Editing a Minibinder Against a Bacterial Helix-Turn-Helix Protein

The target is the transposase putative helix-turn-helix domain-containing protein, from Bacteria.

Target sequence: MIRAKKVRLRPTEEQEKQLWQSAGTARWIFNWTLKMQEMNHRFSGKFIANNNLRKHITKMKKRPKYAWLNHVSNNIAKQAVKDACDVYKKWFDGQKSFKG

Starting binder, the first template: DNRDDNVDDAQYLVKLMSKGIKDAIKDGNYKRAKKLLRVRKKFIASFKRKIKNGEDFDPFDLFDDLDSLLD

Structures and outcomes alike are computed here: each result is a predicted shift in binding, and none has been measured.

Candidate 1. In terms of binding the target, L13D presumably makes the binder inferior to the template. Position 13 lies in helix 1 of the binder, and the swap trades a greasy leucine for a charged aspartate. Neither the template nor the variant settles into a pose the model trusts, so there are no dependable contacts to compare. The loss of a water-avoiding side chain may matter, but the structures cannot confirm it. Leu13 stays, and the template is unchanged.

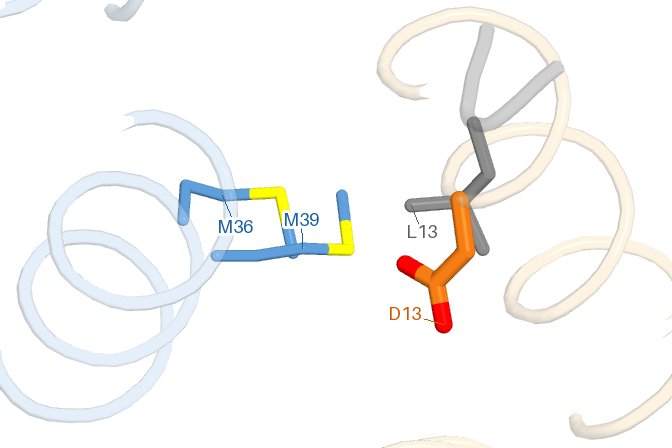
Close-up of L13D, with the old side chain in gray, the new one in orange and the target's Met36 and Met39 in blue. Dashes in these pictures mark polar contacts in a single prediction; some don't hold up in repeat predictions, and the text doesn't count them.

Candidate 2. The D9N variant's affinity for the target is predicted to increase. Residue 9 is also in helix 1. With Asp9 the model offers no trustworthy placement; with Asn9 it does, and the new side chain hydrogen-bonds to the target's Trp32 and His56. Asparagine is close to aspartate in size but carries no charge, and a neutral polar group probably suits these two partners better. D9N is carried forward into the template.

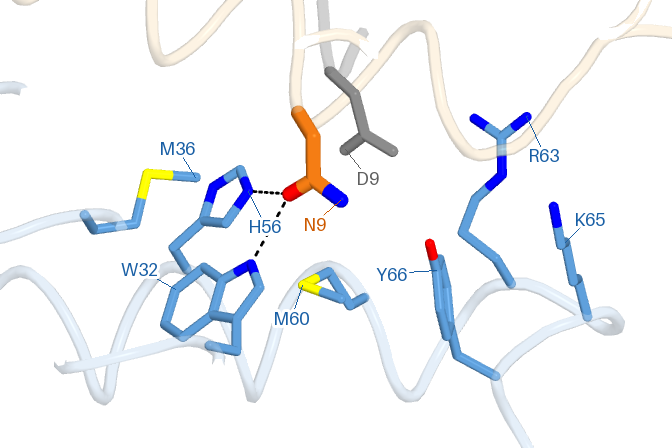
Close-up of D9N, drawn with the target's Trp32, Met36, His56, Met60, Arg63, Lys65 and Tyr66.

Candidate 3. Here's what R32Q is predicted to do to this binder: it raises affinity. Residue 32 sits in helix 2. In the template, the binder's Arg32 hydrogen-bonds to the backbone of the target's Arg42, but this also leaves two positive charges close together. Gln32 gives up that bond and only grazes the target's Phe43. Elsewhere, the binder's Asp5 gains a salt bridge with Lys65, Tyr12 a hydrogen bond to Asn52, and Ile21 a contact with Phe43, while Leu16 leaves Asn40 and Phe43 and Asp23 loses its salt bridge with Lys46. Relief from the repulsion between arginines is a likely reason for the gain. Gln32 joins the template.

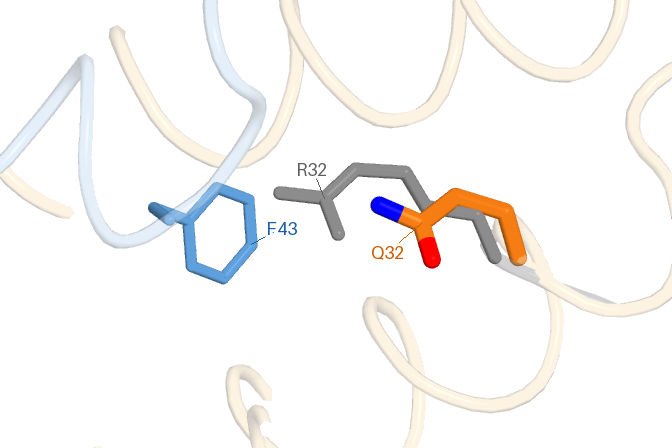
Close-up of R32Q beside the target's Phe43, with the old binder laid onto the new pose.

Candidate 4. Under D4E/I21K, affinity for the target is expected to go down. Both positions are in helix 1. Glu4 rests more fully against the target's Lys65 than Asp4 did. At position 21, the template's isoleucine sits against Phe43, whereas Lys21 finds no lasting partner. The binder's Tyr12 also loses its hydrogen bond to Asn52, and Asn9 and Leu13 both come away from Met36. Putting a charged side chain where a greasy one met an aromatic ring may be the cost, though the paired swaps cannot be separated. Neither is kept.

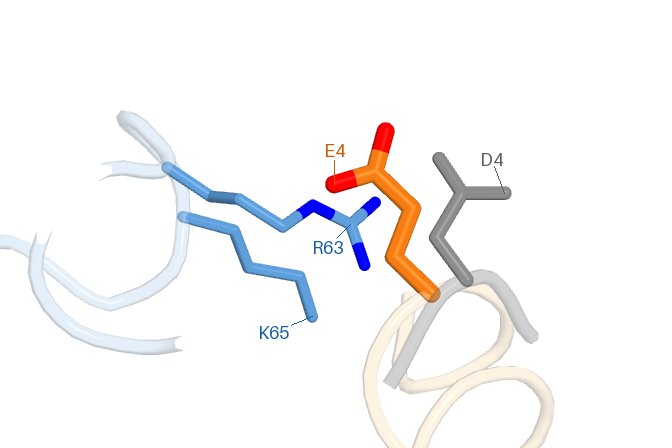
Close-up of D4E, drawn with the target's Arg63 and Lys65.

Candidate 5. In terms of binding the target, L16T/G20Y presumably makes the binder far inferior to the template. In helix 1, Leu16 lies against the target's Ile48, and Gly20 just brushes Ser44. With both swaps in place, the model no longer commits to a binding pose. Threonine is smaller and more polar than leucine, while tyrosine puts a bulky ring where glycine had no side chain; either change could be responsible. The template keeps Leu16 and Gly20.

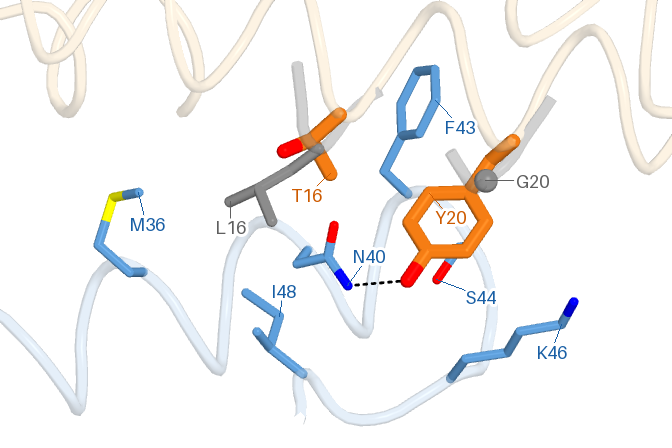
Close-up of L16T and G20Y, drawn with the target's Met36, Asn40, Phe43, Ser44, Lys46 and Ile48.

Candidate 6. The D8S/Y12N variant's affinity for the target is predicted to decrease sharply. Both residues belong to helix 1. Asp8 forms a salt bridge with the target's Arg63. Tyr12 nestles among Trp32, Met36, Leu53 and His56, and hydrogen-bonds to Asn52. After the swaps, no reliable pose remains. Serine cannot supply the negative charge, and asparagine lacks the aromatic ring, so both losses plausibly hurt; how much each contributes is unknown. Asp8 and Tyr12 stay.

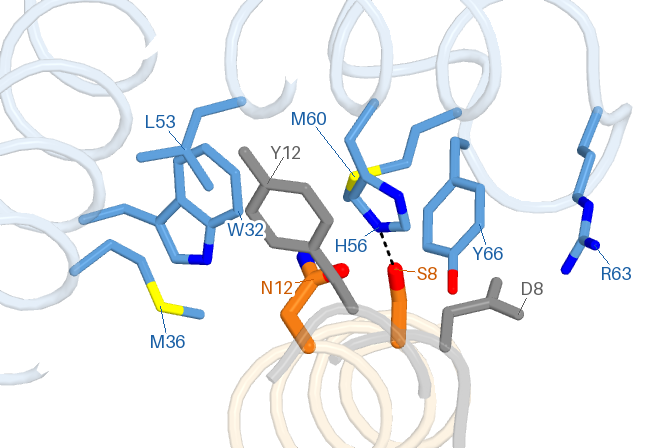
Close-up of D8S and Y12N, drawn with the target's Trp32, Met36, Leu53, His56, Met60, Arg63 and Tyr66.

Candidate 7. Here's what D4E/N6E is predicted to do to this binder: it raises affinity by a large margin. Both positions are near the start of helix 1. Asp4 had only a passing touch with the target's Lys65, while Glu4 forms a salt bridge with Arg63. Asn6 had no steady partner; Glu6 forms a salt bridge with Lys65 and both hydrogen-bonds to and packs against Tyr66. Around them, the binder's Asp5 trades its salt bridge with Lys65 for a hydrogen bond to that residue's backbone and contact with Arg63, and Asn9 regains a hydrogen bond to His56. Negative side chains facing a positive patch probably account for the gain, with the credit shared between the two. Both swaps enter the template.

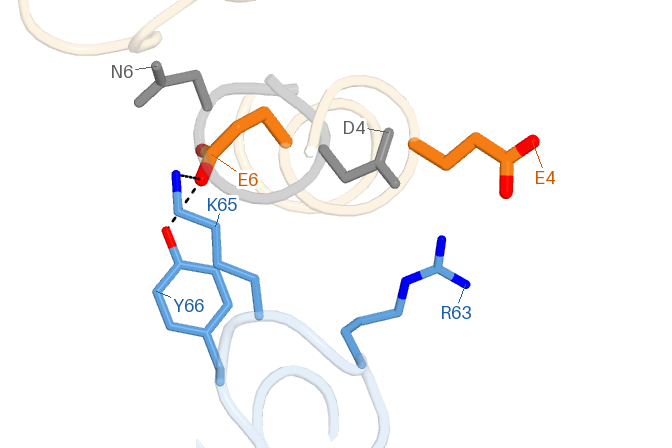
Close-up of D4E and N6E, drawn with the target's Arg63, Lys65 and Tyr66.

Candidate 8. Under E6P, affinity for the target is expected to fall steeply. This tests position 6 alone. Glu6 holds the target's Lys65 through a salt bridge and meets Tyr66; Pro6 keeps none of this. The binder's Asp5 also lets go of Arg63 and the backbone of Lys65, and Tyr12 loses its hydrogen bond to Asn52. Proline has no charge to offer and fits poorly inside a helix, which likely explains the damage. Glu6 remains in the template.

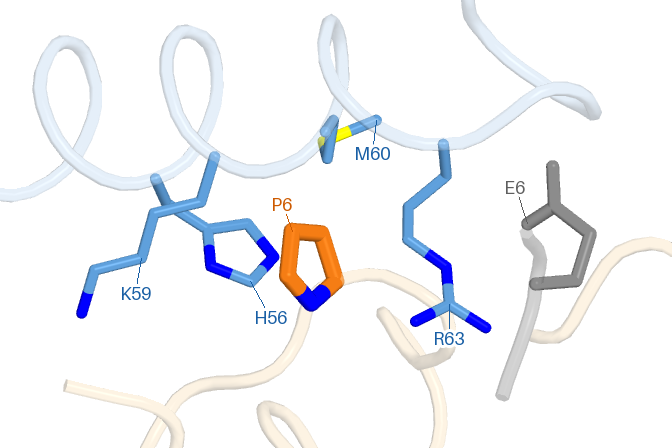
Close-up of E6P, drawn with the target's His56, Lys59, Met60 and Arg63, with the old binder laid onto the new pose.

Candidate 9. In terms of binding the target, D5E/M17R presumably makes the binder far inferior to the template. Both residues are in helix 1. Asp5 has a salt bridge with the target's Arg63 and a hydrogen bond to the backbone of Lys65, and Met17 lies against Phe43. The variant has no pose worth trusting. Glutamate keeps the charge of aspartate on a longer side chain, whereas arginine replaces a greasy side chain with a charged one, so M17R looks the more disruptive, though this pairing cannot prove it. Asp5 and Met17 are retained.

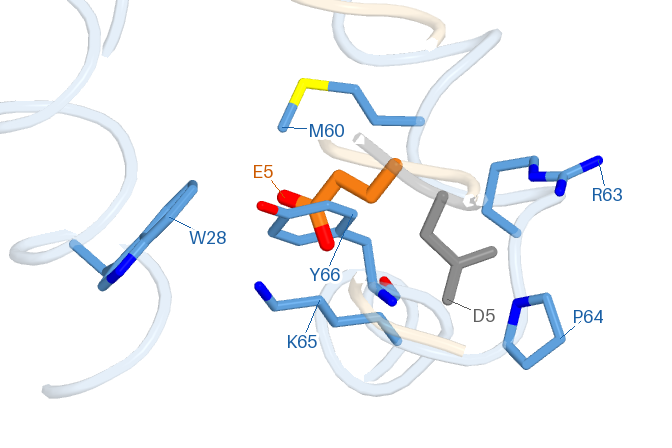
Close-up of D5E, drawn with the target's Trp28, Met60, Arg63, Pro64, Lys65 and Tyr66, with the variant laid onto the earlier design's pose.

Candidate 10. The Q32D/F60L variant's affinity for the target is predicted to decrease sharply. Gln32, in helix 2, has only a light touch on the target's Phe43, and Asp32 has no steady contact. Phe60, in helix 3, is far more engaged, lying against Trp32, Lys35, Met36 and Met39; Leu60 reaches none of them. Losing the aromatic ring is the likelier cause, but the two swaps were made together. The template keeps Gln32 and Phe60.

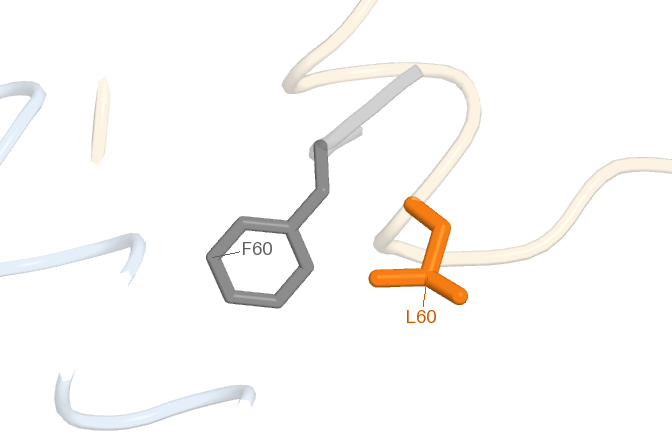
Close-up of F60L, with the old binder laid onto the new pose and no target residue close enough to be drawn.

Candidate 11. Here's what Y12F/L13I is predicted to do to this binder: it raises affinity. These neighbors sit in helix 1. Phe12 keeps the contacts Tyr12 made with the target's Met36, Asn52, Leu53 and His56, but gives up the hydrogen bond to Asn52. Ile13 stays against Met36 and Met39, just as Leu13 did. Nearby, the binder's Asp8 gains a salt bridge with Lys59, and Leu16 reaches Met36. Phenylalanine is greasier than tyrosine, which may suit this mostly water-avoiding pocket, although the share due to each swap is unknown. Both are carried forward.

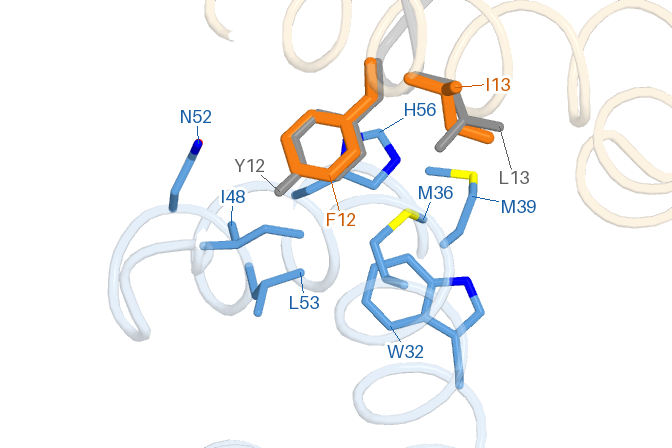
Close-up of Y12F and L13I, drawn with the target's Trp32, Met36, Met39, Ile48, Asn52, Leu53 and His56.

Candidate 12. Under D71E, affinity for the target is expected to hold steady. Residue 71 is the binder's last, in a loop. Asp71 forms a salt bridge with the target's Arg42, and Glu71 does not. The backbone hydrogen bond from the binder's Asp67 to Arg42 disappears too, as does Leu70's contact with that residue. The contacts alone would suggest a loss, so they do not explain the result; perhaps this end of the binder contributes little. With no gain to bank, Asp71 stays.

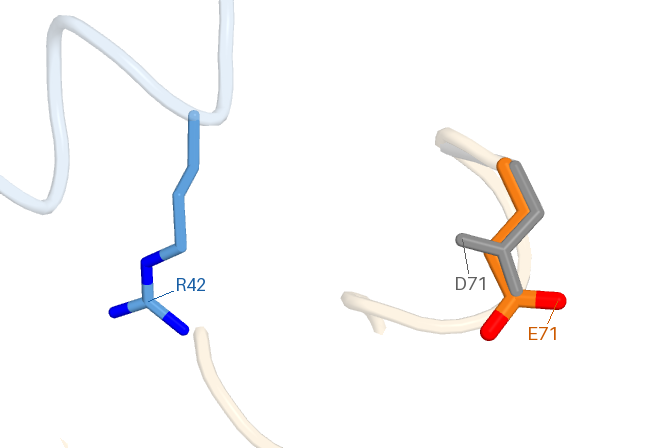
Close-up of D71E, drawn with the target's Arg42.

Candidate 13. In terms of binding the target, N9W presumably makes the binder inferior to the template. In helix 1, Asn9 hydrogen-bonds to the target's His56 and Tyr66. Trp9 keeps the bond to Tyr66, loses the one to His56, and spreads over Trp28, Trp32, His56, Met60 and Tyr66. The whole pose shifts, and the binder's Glu6 loses its contacts with Tyr66. More surface is touched, yet the prediction is worse, probably because so large a side chain disturbs its neighbors. Asn9 is kept.

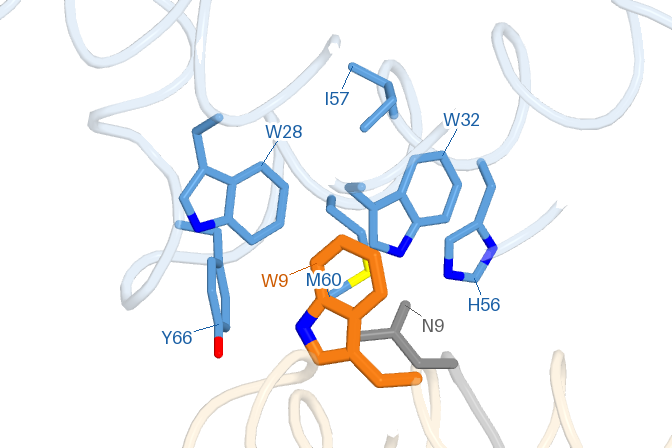
Close-up of N9W, drawn with the target's Trp28, Trp32, His56, Ile57, Met60 and Tyr66.

Candidate 14. The N2W variant's affinity for the target is predicted to be maintained. Residue 2 is at the very start of helix 1, where Asn2 leans on the target's Lys65. Trp2 makes no steady contact at all. A big aromatic ring adds nothing here, and losing the asparagine's contact costs nothing noticeable, so this position seems to matter little. The template keeps Asn2.

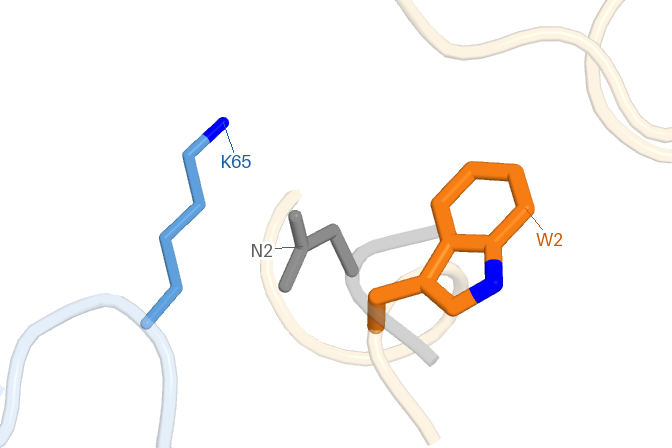
Close-up of N2W, drawn with the target's Lys65.

Candidate 15. Here's what M17D is predicted to do to this binder: it lowers affinity drastically. Position 17, in helix 1, is changed alone this time. Met17 lies against the target's Phe43; with Asp17, the model loses its confident pose. A charged side chain is a poor match for an aromatic ring that had a greasy partner, which is the probable reason. Met17 stays.

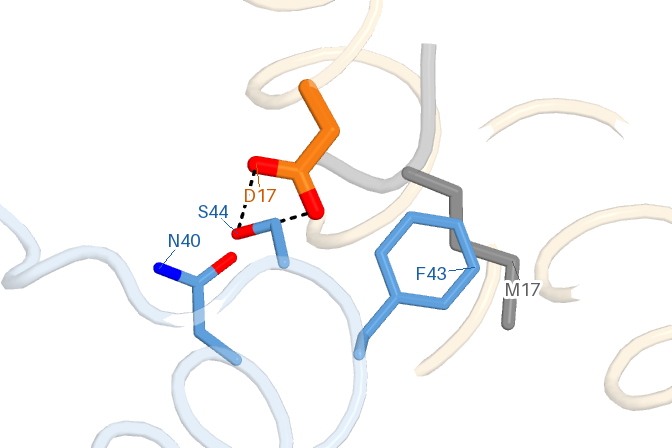
Close-up of M17D, drawn with the target's Asn40, Phe43 and Ser44.

Candidate 16. Under F12L, affinity for the target is expected to drop a long way. In helix 1, Phe12 touches the target's Met36, Asn52, Leu53 and His56. Leu12 keeps Met36 and His56 and picks up Trp32, but loses Asn52 and Leu53. The binder's Asp5 also loses its salt bridge with Arg63 and its hydrogen bond to the backbone of Lys65. Leucine is greasy but smaller and without a ring, so it probably fills this site less well. Phe12 is retained.

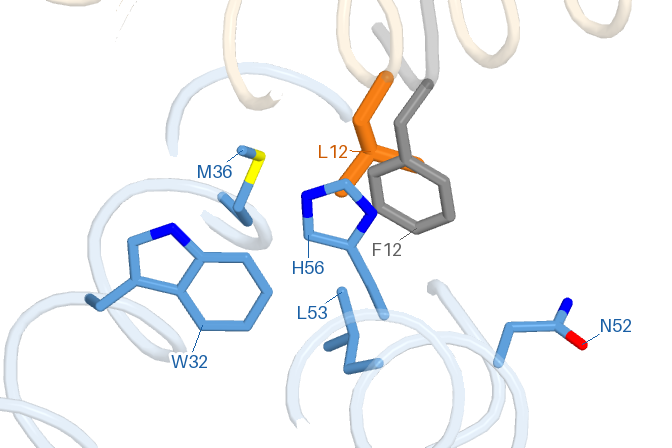
Close-up of F12L, drawn with the target's Trp32, Met36, Asn52, Leu53 and His56.

Candidate 17. In terms of binding the target, L36M/F60W presumably makes the binder inferior to the template. Met36, in helix 2, keeps Leu36's contact with the target's Phe43 and adds Ser44. Trp60, in helix 3, still meets Trp32, Lys35 and Met36 and gains a hydrogen bond to the backbone of Lys35, but loses Met39. Farther away, the binder's Asp5 gives up its salt bridge with Arg63, and Glu6 and Asp8 lose packing contacts. The larger tryptophan may fit less comfortably than phenylalanine, though L36M could share the blame. Neither swap is kept.

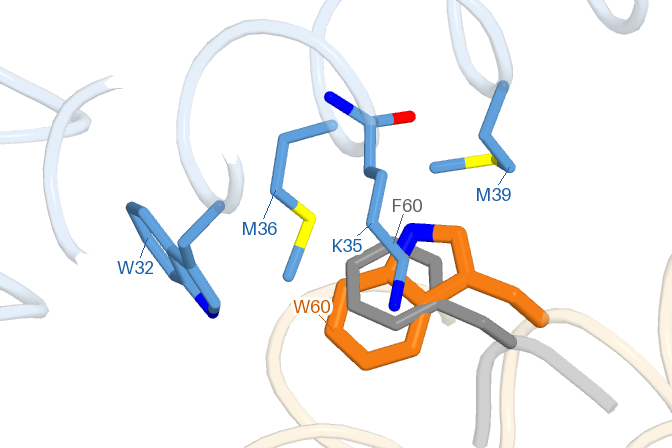
Close-up of F60W, drawn with the target's Trp32, Lys35, Met36 and Met39.

The best design overall is candidate 11, which carries D4E, N6E, D9N, Y12F, L13I and R32Q. It is predicted to bind far better than the starting binder, and its modelled interface is a confident one.

Final binder: DNREDEVDNAQFIVKLMSKGIKDAIKDGNYKQAKKLLRVRKKFIASFKRKIKNGEDFDPFDLFDDLDSLLD

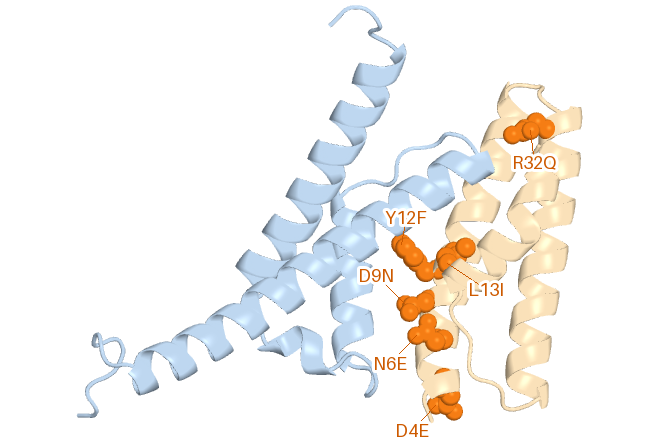
The whole final complex, with the target in pale blue, the binder in pale orange and the side chains that differ from the start as orange spheres.

What does this target want from a binder? The predictions favor two kinds of surface along helix 1. Its first turns should be acidic, facing the target's Lys59, Arg63 and Lys65. Glu6 has the clearest support, since E6P alone is costly; Glu4, Asp5 and Asp8 fit the same pattern, but were only tested alongside other swaps. Position 9 favors a small, neutral, polar asparagine over either aspartate or tryptophan.

Farther along, the helix should turn greasy. Position 12 favors an aromatic side chain, with leucine a poor substitute. Position 13 favors leucine or isoleucine over aspartate, and position 17 favors methionine over a charged residue. Leu16 and Ile21 appear to belong to the same surface, though less certainly. In helix 3, Phe60 looks well matched to the target's Trp32, Lys35, Met36 and Met39, as both pairs of swaps that altered it did worse.

The predictions advise against charged side chains facing Phe43, proline at position 6, and arginine at position 32, near the target's Arg42. They also caution against judging by contacts alone: tryptophan at position 9 touches more of the target and still fares worse, while positions 2 and 71 can lose theirs with little expected change.